User: How does this starting antibody Fv sit on its target, a LIM zinc-binding domain-containing protein from Heteroderinae?

Target, possibly one domain of the protein: MSSFSLSSKDIKHPKCERCEKEVPFEDKFVVDRLTIHKSCFKCAICDKALSVGACSLERGLSRYGPLWFCWEHMMTPPGEKEQLIVPKGYKIKFGDKW

Starting design: VH: EVQLLESGGGLVQPGGSLRLSCAASGFTISISLMSWVRQAPGKGLEWVSSIVDSGDSTYYADSVKGRFTISRDNSKNTLYLQMNSLRAEDTAVYYCARILPGGDLTYDGMDVWGQGTTVTVSS VL: QAVLTQPASLSASPGASASLTCTLRSGLNVGSRWIYWYQQKPGSPPQYLLRYYTDSDKQQGSGVPSRFSGSKDASANAGILLISGLQSEDEADYYCMIYHNKKFVFGGGTKLTVL

Model: Every structure and binding effect here is computed, not measured. HC and LC denote the binder's heavy and light chains, each numbered sequentially.

In CDR-H3, HC D104 forms a salt bridge with target R59, and HC L105 shares a backbone hydrogen bond with target L57. HC T106 rests against target L57 and R59, and HC Y107 against target S56, M74 and M75.

In CDR-L1, LC S32 bonds backbone to backbone with target G79. LC R33 lies on target P77 and pairs with E80, while LC W34 hydrogen-bonds to target E58 and covers P78. LC Y53 in CDR-L2 meets target G60 and P78. In CDR-L3, LC Y99 contacts target M75 and T76, LC F104 also meets that methionine, and LC K102 forms a salt bridge with target E72.

Each variant is compared with the parent, the best design so far.

User: What does HC S57A with LC Y53R do?

Model: It ranks far lower. In the parent, HC S57 in CDR-H2 only grazes target E72, whereas LC Y53 lies against target G60 and P78. The variant has no reliable pose. A flexible, charged arginine may suit that glycine and proline surface less than a flat ring does, but neither mutation is isolated.

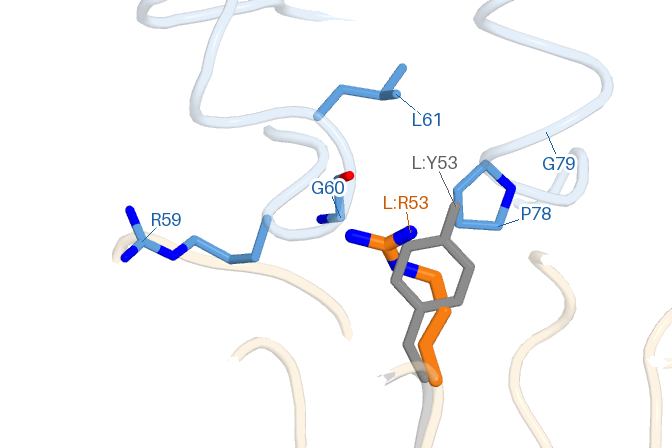
LC Y53R overlaid on the parent's pose near target R59, G60 and P78, with the old side chain gray, the new one orange and target residues blue. The close-ups each come from a single predicted structure, whose polar contacts are dashed; the discussion ignores those that don't recur across predictions.

User: What about HC D104Q, HC Y107G and LC S32G?

Model: Together they are expected to hurt. Glutamine lacks the charge that pairs with target R59, and HC G107 lacks the ring that meets target S56, M74 and M75. Glycine could keep LC S32's backbone bond to target G79 but may loosen the loop. The new contacts are uncertain.

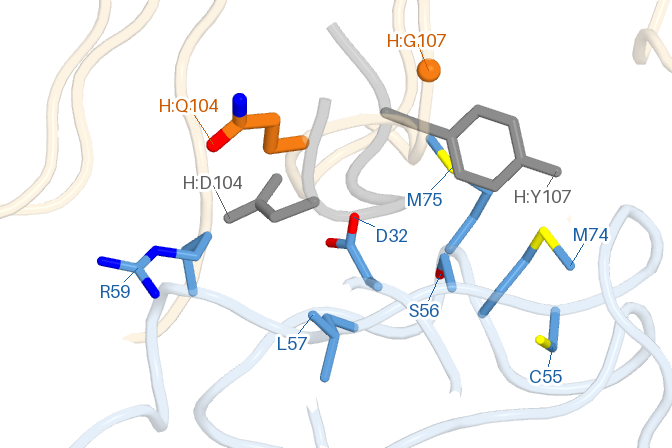
HC D104Q and Y107G overlaid on the parent's pose, with target S56, R59, M74 and M75.

User: And HC S57V with HC Y107H?

Model: This variant ranks lower. HC S57 has little contact with target E72 to lose, while the smaller, more polar histidine may cover target M74 and M75 less well than tyrosine. Without a dependable pose, either mutation could be responsible.

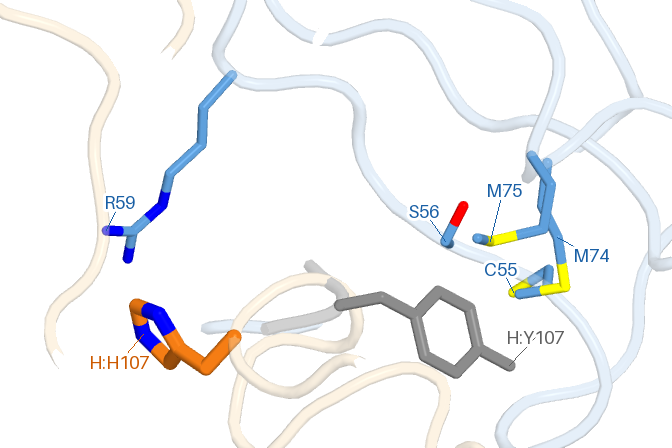
HC Y107H beside target S56, M74 and M75.

User: How does HC S54D fare alone?

Model: It ranks far lower. This CDR-H2 serine has no consistent target contact, and the variant cannot be placed reliably, so contacts do not explain the drop. The added charge might disturb the loop.

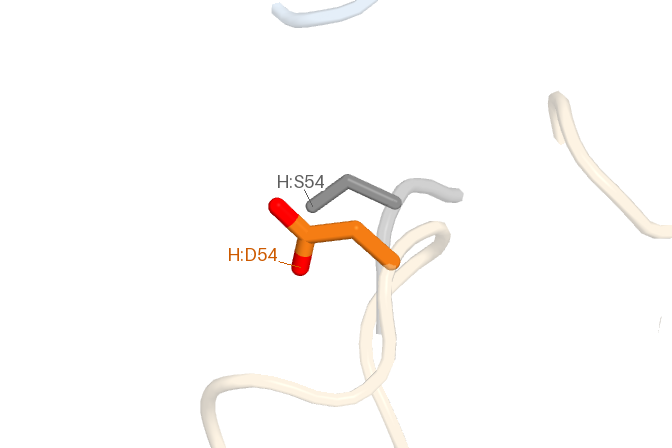
HC S54D, with no target residue close enough to draw.

User: What happens with LC L28I?

Model: It ranks higher and becomes the parent. Neither leucine nor isoleucine at this CDR-L1 position keeps a contact with the target. Elsewhere, LC W34 gains packing against target R59, and LC D57 against target G60, although HC D104 comes near the like-charged target D32. Isoleucine branches closer to the backbone, so it may act indirectly by adjusting how the loop sits.

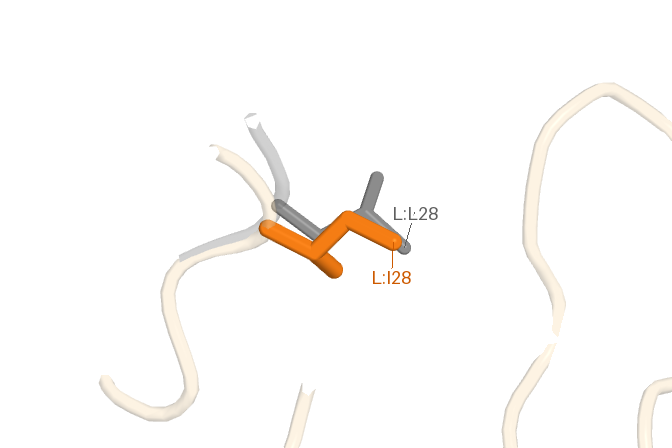
LC L28I, with no target residue near enough to show.

User: What about HC L33Y, HC L105Y and LC Y99E?

Model: They are expected to hurt greatly. In this parent, HC L33 in CDR-H1 rests on target W71, HC L105 brushes target S56 and L57, and LC Y99 covers target M75 and T76. No clear pose emerges. The tyrosines may crowd their sites, and glutamate seems a poor partner for a nonpolar methionine.

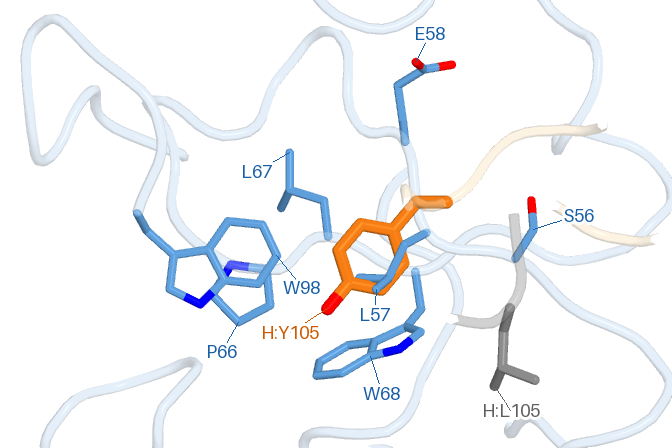
HC L105Y overlaid on the parent's pose near target S56, L57 and W68.

User: How does LC Y36W compare?

Model: It ranks far below the parent. This CDR-L1 tyrosine only skims target M75, and the tryptophan's contacts are unresolved. So light a touch explains little, though the larger ring may not fit among its neighbours.

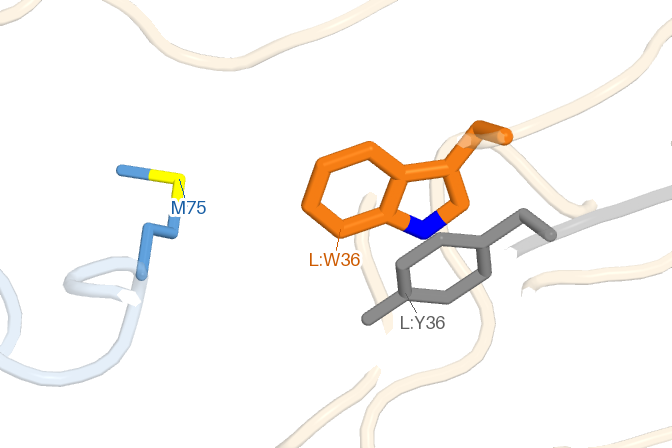
LC Y36W beside target M75.

User: And LC S56W?

Model: That mutation is expected to hurt badly. LC S56 in CDR-L2 makes no lasting target contact, and the variant's placement is uncertain. Lost contacts offer no explanation, but a bulky ring could distort a loop that normally holds a small serine.

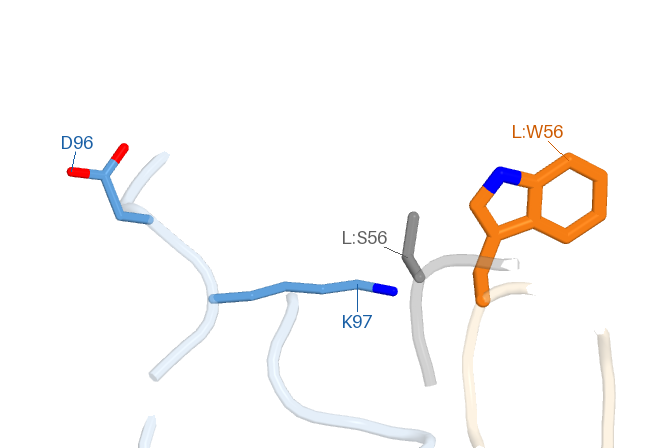
LC S56W with target D96 and K97.

User: What comes of HC Y107T with LC S32I?

Model: The pair ranks far lower. The parent sets HC Y107 against target M75 and bonds the LC S32 backbone to target G79, while the variant gives no trustworthy pose. Threonine may be too short to reach the methionine, and isoleucine may obstruct the close backbone approach.

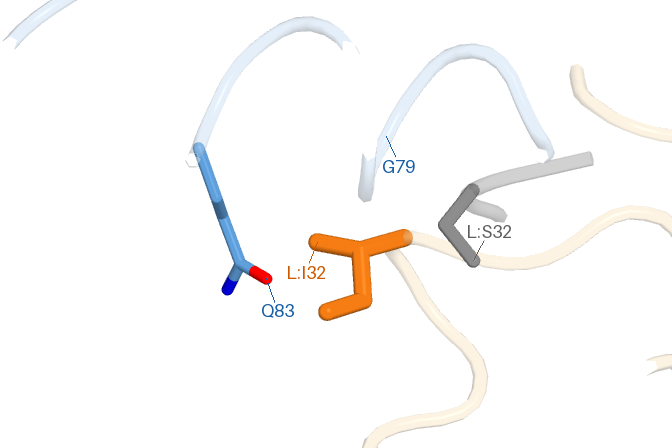
LC S32I near target G79 and Q83.

User: What about HC G103E with LC S32V and R33S?

Model: This combination ranks far lower. In the parent, the backbone of HC G103 in CDR-H3 bonds to target R59, LC S32 bonds to target G79, and LC R33 engages target P77 and E80. The new arrangement is unclear. Serine cannot supply arginine's salt bridge, and replacing glycine may restrict CDR-H3, but their effects cannot be separated.

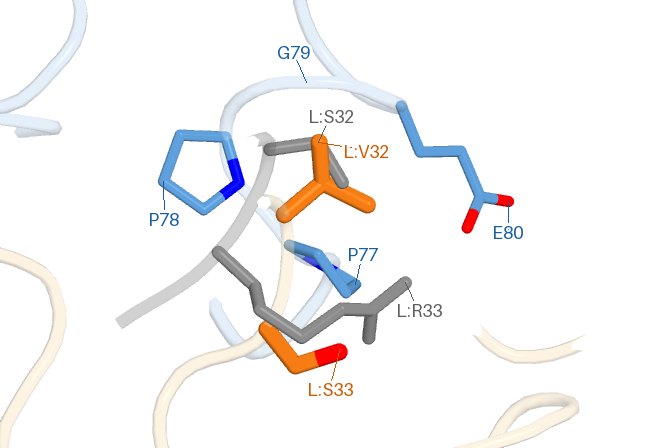
LC S32V and R33S beside target P77, G79 and E80.

User: How do HC Y107M, LC S56M and LC Y99F fare?

Model: They are expected to hurt considerably. Both parent tyrosines lie against target M75, with LC Y99 also reaching target T76, while LC S56 has no regular partner. The variant cannot be positioned with confidence. Hydrophobic character alone may be insufficient around that methionine, though any of these mutations could contribute.

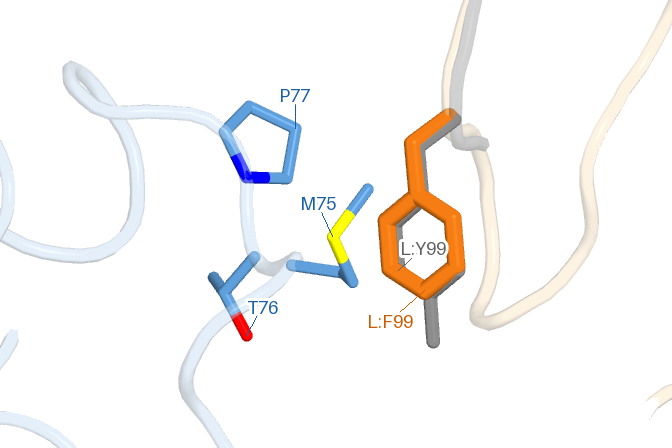
LC Y99F overlaid on the parent's pose, with target M75, T76 and P77.

User: And LC Y99F by itself?

Model: It ranks far lower, so this mutation suffices for a large drop. Phenylalanine keeps the ring that meets target M75 and T76, yet no reliable pose remains. The missing hydroxyl apparently matters, perhaps by orienting the ring or supporting CDR-L3, although the parent's packing contacts do not show how.

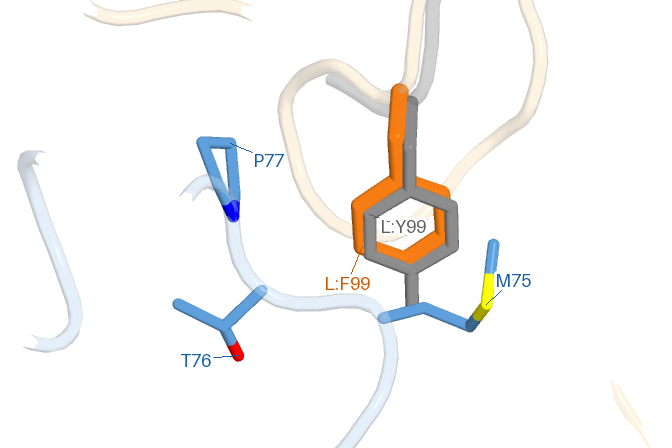
LC Y99F superimposed on the parent's pose beside target M75, T76 and P77.

User: What does HC L105N with LC Y99A do?

Model: It is expected to hurt severely. Asparagine puts a polar group where HC L105 lightly touches target S56 and L57. Alanine removes both ring and hydroxyl beside target M75 and T76. The new contacts are unknown, but the result fits a need for tyrosine at LC 99.

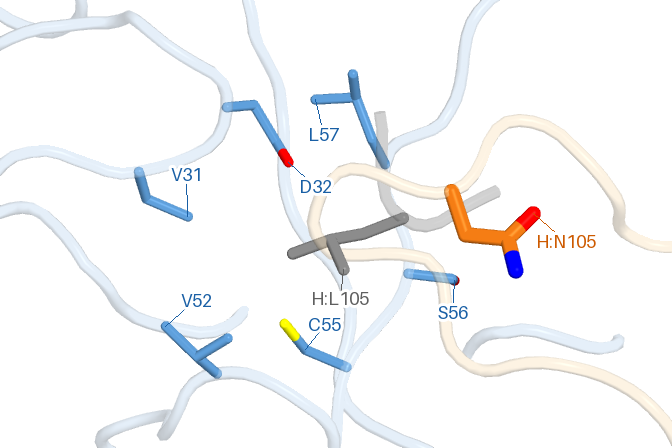
HC L105N near target V31, C55, S56 and L57.

User: What about LC S32H with LC F104M?

Model: The variant ranks far lower. Histidine adds bulk where LC S32 bonds to target G79, and methionine replaces the rigid LC F104 ring against target M75. Crowding or looser packing could each be responsible, but the pose is too uncertain to tell.

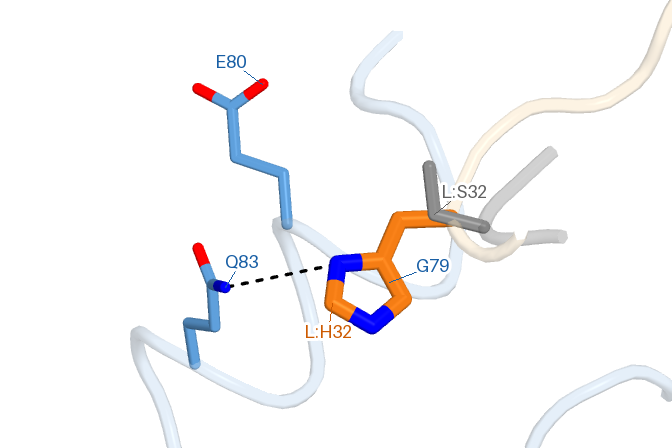
LC S32H beside target G79, E80 and Q83.

User: How does HC D53G with LC R33Y compare?

Model: It ranks far higher, and both mutations join LC L28I in the parent. HC D53 in CDR-H2 grazes target G53 and A54, whereas the glycine brushes target W71. LC Y33 keeps the packing against target P77 but gives up arginine's salt bridge to target E80. HC L33 also loses its packing against target W71.

Aromatic rings often sit well on proline, and removing aspartate may spare the cost of partly burying a charge. Either could outweigh the lost contacts, but neither is tested alone.

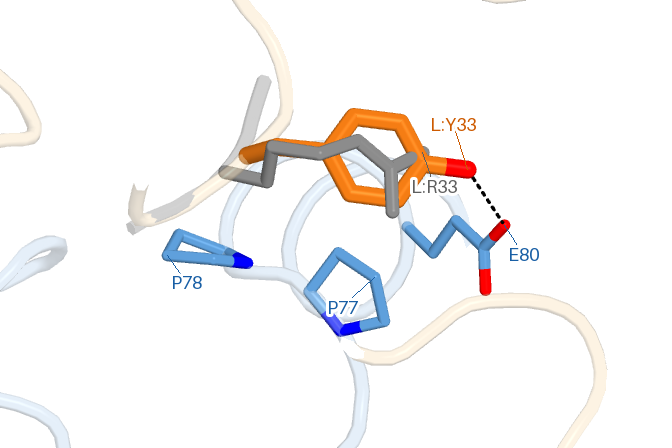
LC R33Y with target P77, P78 and E80.

User: What happens with HC L105I, LC W34D and LC D57S?

Model: Together they are expected to help, and all are carried forward. In the parent, HC L105 rests against target V31 and C55 and has a backbone bond to target L57, while isoleucine merely skims target R59. LC W34 bonds to target E58 and lies on R59 and P78. Aspartate keeps only the packing on target P78 and brings a like charge near target E58. In CDR-L2, LC D57's packing against target R59 and G60 gives way to a serine hydrogen bond to the target G60 backbone.

That bond may contribute, but with these losses and a possible repulsion, the contacts do not readily explain the gain.

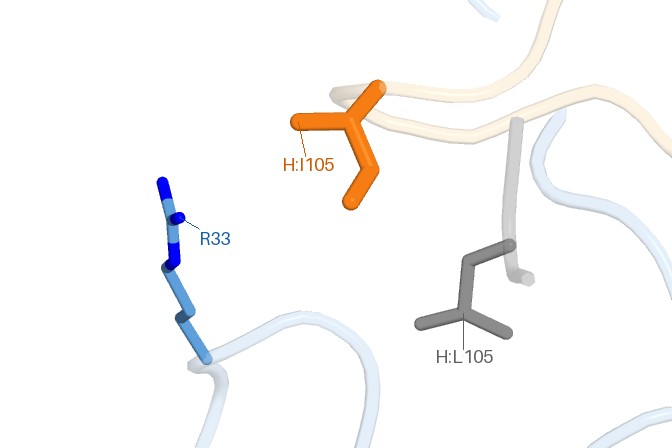
HC L105I near target R33, with the earlier binder overlaid on the new pose.

User: And HC I31L, S32T and G53W?

Model: This variant ranks far lower. In CDR-H1, HC I31 lightly touches target G53 and W71, and HC S32 grazes that tryptophan too. Neither replacement holds a contact. HC W53 presses against target A54 and W71, where glycine only brushes the latter, and HC S54 also gains packing on target W71. However, LC S57 loses its bond to target G60. The added bulk may shift the binder, gaining local contact at a cost elsewhere.

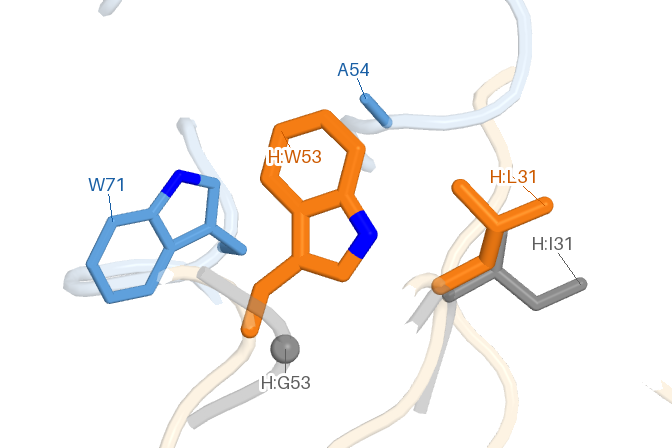
HC G53W and I31L near target A54 and W71, with the earlier binder overlaid on the new pose.

User: What about HC G103S with HC D104F?

Model: It ranks about level, so the parent stays. HC G103's faint contact with target L57 gives way to a backbone hydrogen bond with target W68. HC 104 trades its salt bridge with target R59 for packing against target D32. Gains and losses may cancel, which suggests the salt bridge is replaceable in this setting.

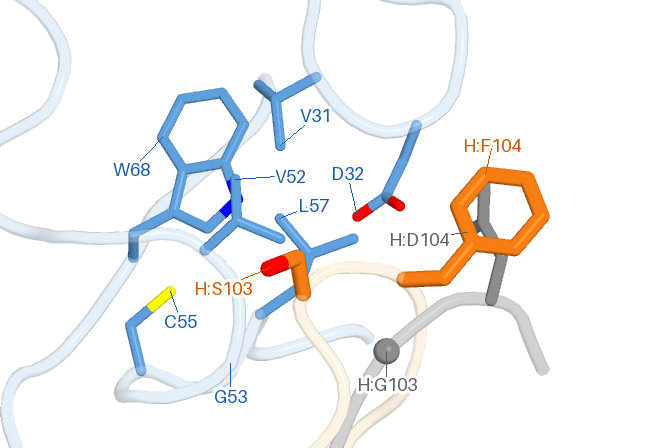
HC G103S and D104F near target D32, L57 and W68, with the earlier binder overlaid on the new pose.

User: Which design ranks highest overall?

Model: The one carrying HC D53G and L105I with LC L28I, R33Y, W34D and D57S. It ranks far higher than the start, and its interface is confidently predicted.

Final design: VH: EVQLLESGGGLVQPGGSLRLSCAASGFTISISLMSWVRQAPGKGLEWVSSIVGSGDSTYYADSVKGRFTISRDNSKNTLYLQMNSLRAEDTAVYYCARILPGGDITYDGMDVWGQGTTVTVSS VL: QAVLTQPASLSASPGASASLTCTLRSGINVGSYDIYWYQQKPGSPPQYLLRYYTDSSKQQGSGVPSRFSGSKDASANAGILLISGLQSEDEADYYCMIYHNKKFVFGGGTKLTVL

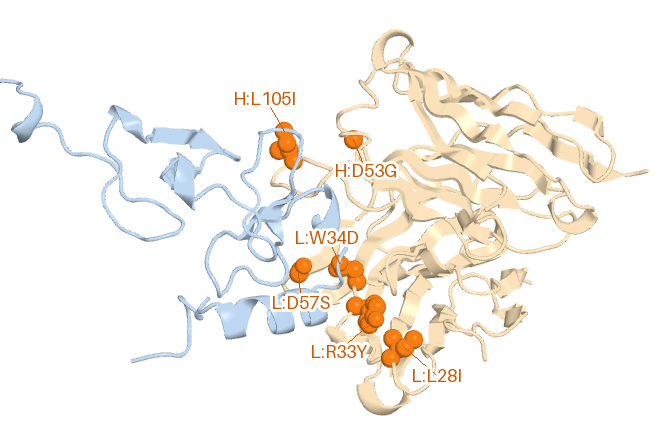
The whole final complex, with the target pale blue, the binder pale orange and side chains that differ from the start as orange spheres.

User: What does this target want from a binder?

Model: The predictions favor nonpolar cover for target W71, M74 and M75. HC V52 and P101 meet the tryptophan, HC P101 also reaches target M74, and HC I99, LC Y99 and LC F104 surround target M75. At LC 99 they favor tyrosine, since even phenylalanine ranks far lower.

Along target P77 to G79, they favor tyrosines at LC 33 and 53 against the prolines, and a small serine at LC 32 for the backbone bond. The top design also has a hydrogen-bonding serine at LC 57 facing target G60, glycine at HC 53, and an apparently replaceable aspartate at HC 104 facing target R59. These preferences rest on combined mutations, whereas LC L28I is expected to help on its own.

The predictions disfavor tryptophan at LC 36 or 56 and aspartate at HC 54, even though the original residues have little or no target contact. More tentatively, they argue against replacing HC Y107 or putting bulky side chains at LC 32 and HC 53.